Antibody variants against a bacterial Hfq-related protein

The target was a bacterial Hfq-related domain-containing protein: MTEFDTGLPSVRQVQTFIKDQQKIIIQLTTAETITGQVLWQDPQCLCVVDESNQSLLIWRQALIYIKPAP

The starting binder was an antibody Fv, comprising heavy-chain (HC) and light-chain (LC) variable domains: VH: QVQLQQSGPRLVRPSQTLSLTCAISGDSINSYNTAWNWIRQSPSRGLEWLGTTYDEDEDQNDYAVSVKSRITVNPDTSRNQFTLQLNSVTPEDTALYYCARNGGSPPLEYWGQGTLVTVSS VL: QSALTQPASVSGSPGQSITISCTGTSSDIGNNNFVSWYQQHPDKAPKVLLYYVNRRPSGVSSRFSGSKSGNTASLTISGLQAEDQADYHCSSSAKRYVLVFGGGTKLTVL

The site on the target spanned a loop carrying F4 and T6, a helix carrying Q15, I18 and K19, the adjoining Q21, and a strand surface including Q37 to Q41, V49 and N53. Residues are numbered sequentially along each chain, and those of the antibody are marked HC or LC. All structures and binding effects described here were predicted by computation, not measured in a laboratory. Each design was made from, and compared with, the best one so far, called the incumbent.

Design 1 carried LC S93N in CDR-L3, where the serine's backbone hydrogen-bonded to target Q21. Predicted affinity was lower. The variant could not be placed reliably on the target, so its contacts offered no explanation.

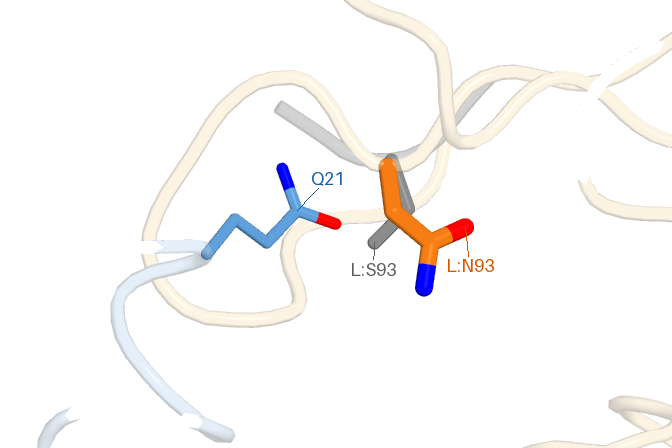
LC S93N beside target Q21, with the old side chain in gray, the new one in orange and the target in blue. Dashes in these pictures mark polar contacts in a single prediction; a bond that most other predictions lack is treated as absent in the text.

Design 2 tested LC R96L in the same loop. The arginine lay against target I18, K19 and Q21, bonded through its backbone to the latter two, and hydrogen-bonded to the backbone of target L39. The mutation was predicted to impair binding, and no dependable pose emerged. Leucine is shorter and has no side-chain donors, so it probably could not bridge helix and strand as arginine had.

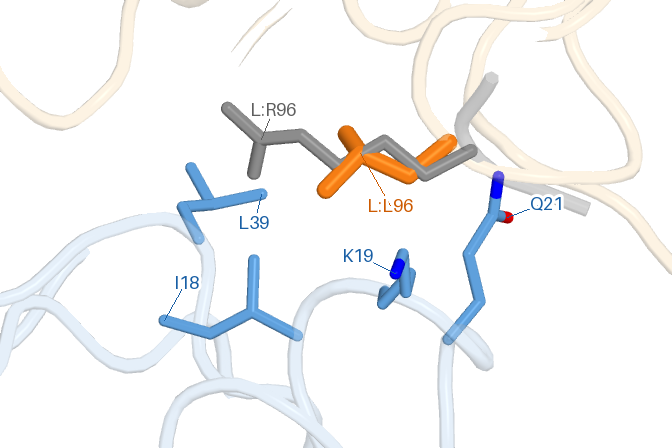
LC R96L with target I18, K19, Q21 and L39.

Design 3 introduced HC Y54Q in CDR-H2, replacing a tyrosine that both rested against target K19 and hydrogen-bonded to it. The modelled interaction got weaker, and the binding geometry was uncertain. Glutamine can still form hydrogen bonds, which suggested that the ring mattered as a broad surface for the lysine's long side chain.

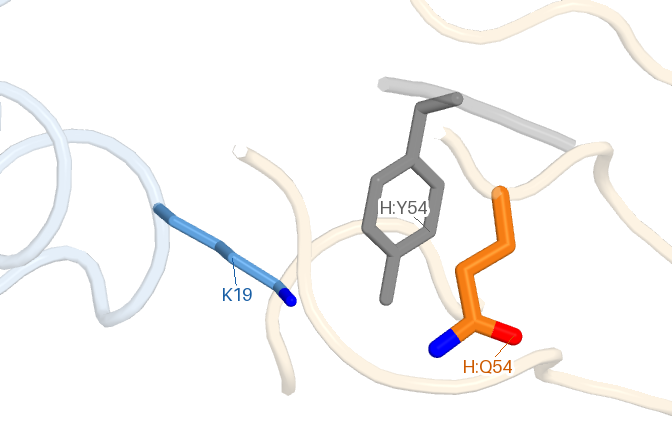
HC Y54Q overlaid on the starting pose, with target K19.

Design 4 combined LC F34L/S93D. The CDR-L1 phenylalanine covered target Q21, Q37 and L39, while the serine made its backbone bond to target Q21. The pair was computed to be strongly unfavorable and gave no trustworthy pose. Either the loss of aromatic surface or the new negative charge could have been responsible. The starting design remained the incumbent.

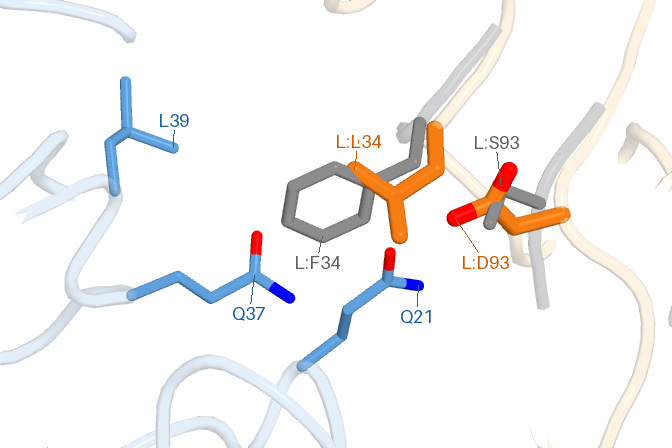
LC F34L/S93D with target Q21, Q37 and L39.

Design 5 carried HC G104P/LC S93N. The glycine, in CDR-H3, had no consistent target contact, and the serine's backbone bonded to target Q21. Predicted affinity was higher, and both mutations passed into the new incumbent. HC P104 lay against target W40, and LC N93 kept the bond to target Q21, although LC A94 lost its own. Because LC S93N alone had been unfavorable, the gain pointed to HC G104P, which probably supplied a small nonpolar surface for the tryptophan, steadied the loop, or both.

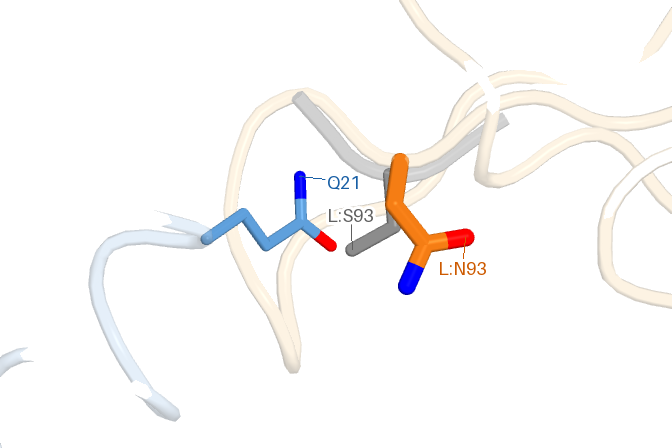
The LC S93N mutation of design 5, with target Q21.

Design 6 placed LC N31K at a CDR-L1 position with no persistent contact to the target. Predicted binding was essentially unchanged, and the mutation was not kept. The lysine found no partner either, which probably explained why its charge mattered so little.

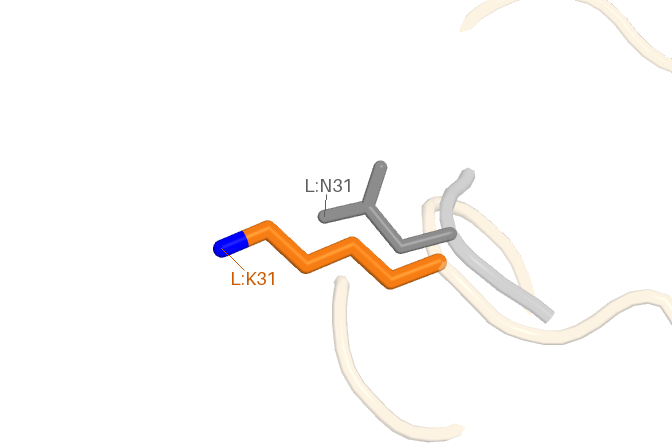
LC N31K, with no target residue near enough to be drawn.

Design 7 introduced HC Y54E/Q60D in CDR-H2. In the incumbent, both residues hydrogen-bonded to target K19, and the tyrosine also packed against it. The combination was expected to hurt binding. HC E54 only grazed the lysine, HC D60 made no stable contact, and hydrogen bonds from HC Y32 and HC E56 to target Q15 disappeared. Acids might seem natural partners for lysine, but these shorter side chains apparently could not replace the original fit. Their separate effects were unresolved, although design 3 had also argued for the tyrosine.

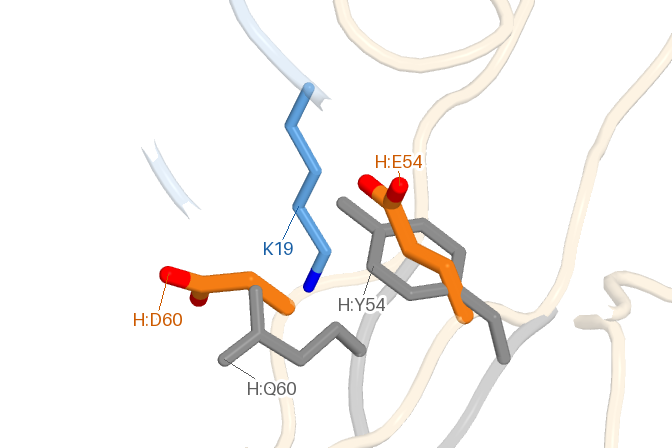
HC Y54E/Q60D with target K19.

Design 8 paired LC F34R/R55E. The phenylalanine contacted target Q21, Q37 and L39, while the CDR-L2 arginine lay against target V49 and hydrogen-bonded to target N53 and S55. The modelled interaction became much weaker, with no reliable pose to inspect. Placing a charge against nonpolar target L39 was a plausible cost, but the charge reversal in CDR-L2 could also have contributed.

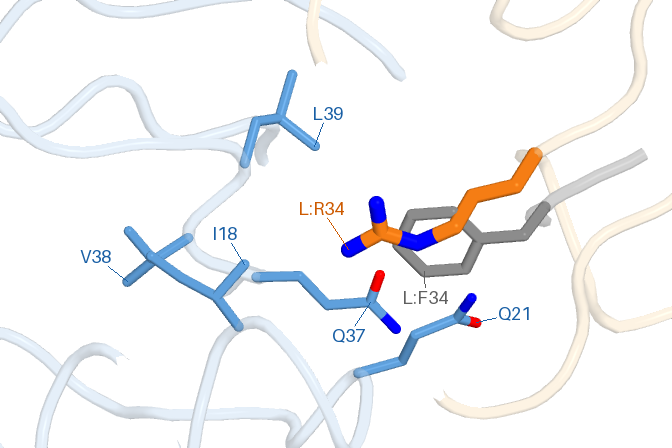
LC F34R with target I18, Q21, Q37, V38 and L39.

Design 9 made the single mutation LC R55L, replacing the same arginine that touched target V49, N53 and S55. It was predicted to improve binding greatly, and this design became the incumbent. The leucine packed against target S55, and LC Y52 gained packing against target Q37. The arginine's hydrogen bonds were gone, as was one from LC N54 to target N53. Hydrogen bonds at an interface must repay the cost of removing water from polar groups, so a compact nonpolar residue may simply have suited this patch better.

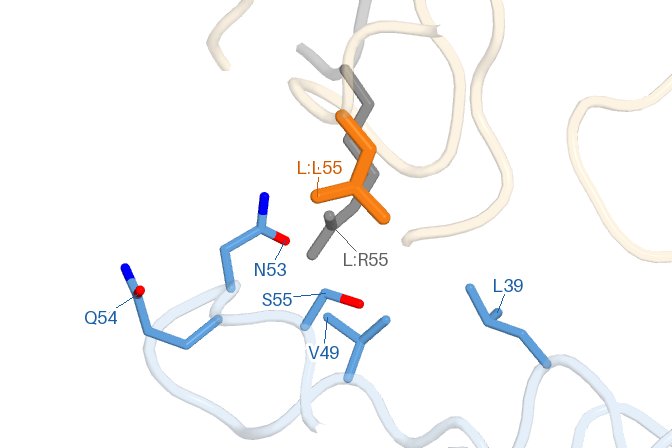
LC R55L with target L39, V49, N53, Q54 and S55.

Design 10 tested HC N33F in CDR-H1, where the asparagine hydrogen-bonded to the backbone of target Q41. The mutation was computed to be unfavorable. The phenylalanine reached target F4, T6, V11, Q15 and Q41, and HC S105 gained packing against target W40, but the backbone bond was lost and HC Y32 let go of target Q15. Wider contact apparently did not compensate for the specific polar interactions it displaced.

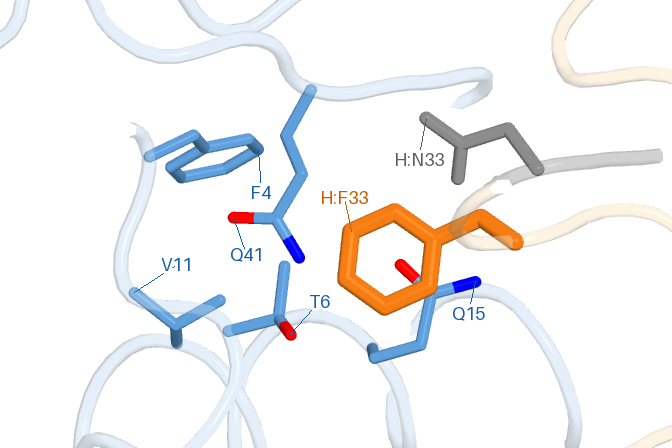
HC N33F with target F4, T6, V11, Q15 and Q41.

Design 11 carried HC P106I, at a CDR-H3 proline that had no regular contact with the target. The modelled interaction got stronger, making this the incumbent. The isoleucine made no regular contact either, and LC Y52 lost its packing against target L39, so the contacts did not explain the gain. An indirect effect on loop shape was possible.

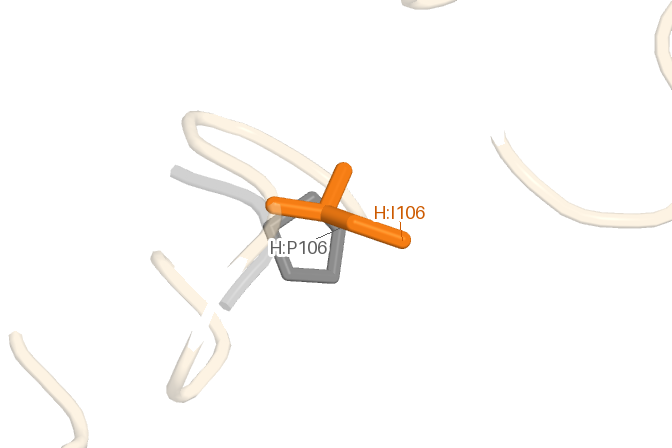
HC P106I, with no target residue within drawing distance.

Design 12 changed the neighboring position with HC S105F. In the incumbent, this serine hydrogen-bonded to target W40. Predicted affinity was far lower. The phenylalanine packed against the tryptophan without the hydrogen bond, and HC N33 lost its own contact with that ring, although LC Y52 regained target L39. The position seemed to call for a small polar group, with a bulky ring likely crowding its neighbors.

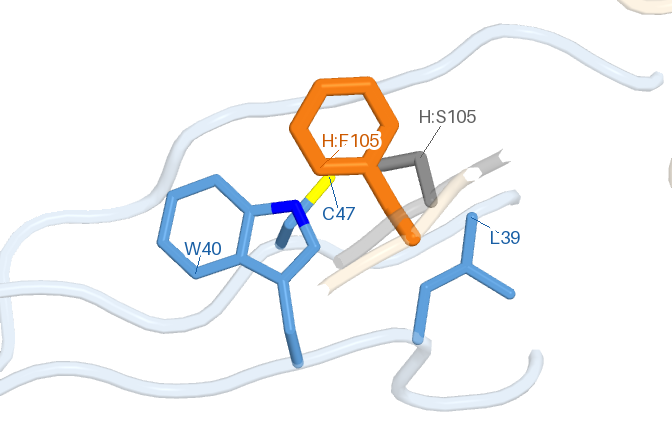
HC S105F with target L39, W40 and C47.

Design 13 introduced LC A94L in CDR-L3, where the alanine only brushed target Q21. The mutation was computed to be roughly neutral, and the incumbent stood. Leucine made similarly marginal contact, suggesting that its extra bulk found little to engage. A hydrogen bond from HC Y32 to target Q15 disappeared without evident cost.

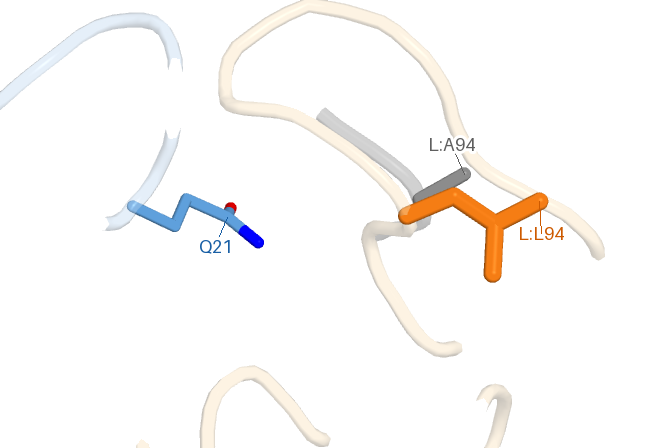
LC A94L with target Q21.

Design 14 combined HC N33L/S105T. The asparagine lay against target W40 and bonded to the backbone of target Q41, while the serine hydrogen-bonded to the same tryptophan. Together the mutations were expected to hurt binding severely. Both contacts with target W40 survived, but the bond to target Q41 passed to HC Y32, which lost its packing against target T6 and its bond to target Q15. HC Y54 also stopped packing against target K19. Two changes of modest size thus appeared to shift the surrounding interface, though neither could be blamed alone.

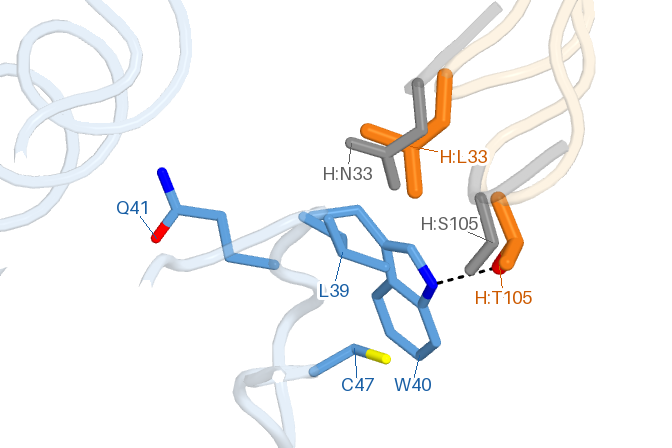
HC N33L/S105T with target L39, W40, Q41 and C47.

Design 15 tested HC P104A, replacing the proline that rested against target W40. Predicted affinity stayed about the same, and proline was retained. Alanine touched the tryptophan as well. The earlier advantage over glycine therefore probably came from something both residues offered, such as a small nonpolar side chain or a less flexible backbone.

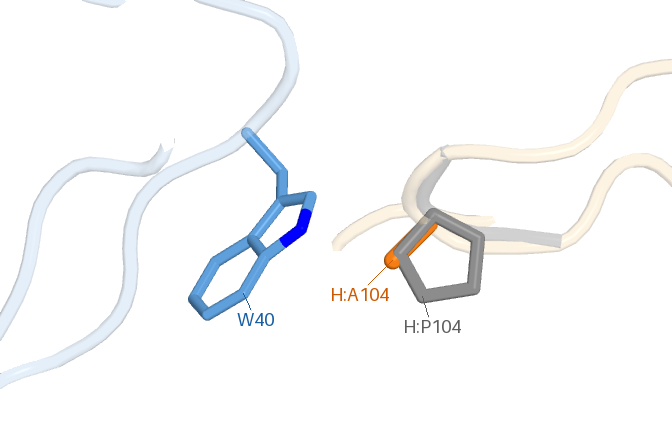
HC P104A with target W40.

The best design overall was design 11, which carried HC G104P/P106I and LC R55L/S93N and had much higher predicted affinity than the start. Its sequence was: VH: QVQLQQSGPRLVRPSQTLSLTCAISGDSINSYNTAWNWIRQSPSRGLEWLGTTYDEDEDQNDYAVSVKSRITVNPDTSRNQFTLQLNSVTPEDTALYYCARNGPSIPLEYWGQGTLVTVSS VL: QSALTQPASVSGSPGQSITISCTGTSSDIGNNNFVSWYQQHPDKAPKVLLYYVNLRPSGVSSRFSGSKSGNTASLTISGLQAEDQADYHCSSNAKRYVLVFGGGTKLTVL

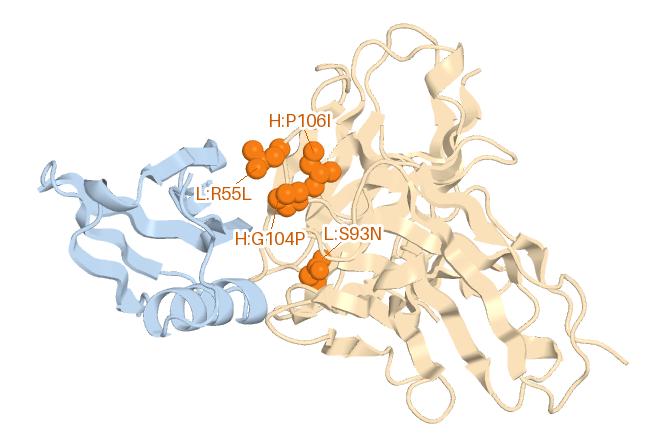
The whole final complex, with the target in pale blue, the binder in pale orange and side chains that differ from the start as orange spheres.

In this confidently modelled complex, the predictions favored aromatic and long polar side chains around the target's helix and the loop before it. HC Y54, HC Q60 and LC R96 surrounded target K19, with the arginine also reaching the backbone of target L39. HC Y32 covered target F4 and T6 and joined HC E56 in bonding to target Q15, while HC D57 formed a salt bridge with target R12, although these three antibody positions were never varied.

Around target W40 and Q41, the predictions favored compact residues: hydrogen-bonding asparagine at HC 33, serine at HC 105, and proline or alanine at HC 104. The surface formed by target Q37, L39 and V49 was matched by aromatic LC F34 and LC Y52 and by nonpolar LC L55, which lay against target V49 in the final model. Isoleucine was preferred to proline at HC 106 without steady target contact.

The changes to avoid, by the same predictions, were bulky rings at HC 33 or HC 105, shorter replacements for HC Y54 or LC R96, and probably the loss of LC F34, which was altered only alongside other mutations. Adding charge at LC 31 or bulk at LC 94 brought no computed benefit.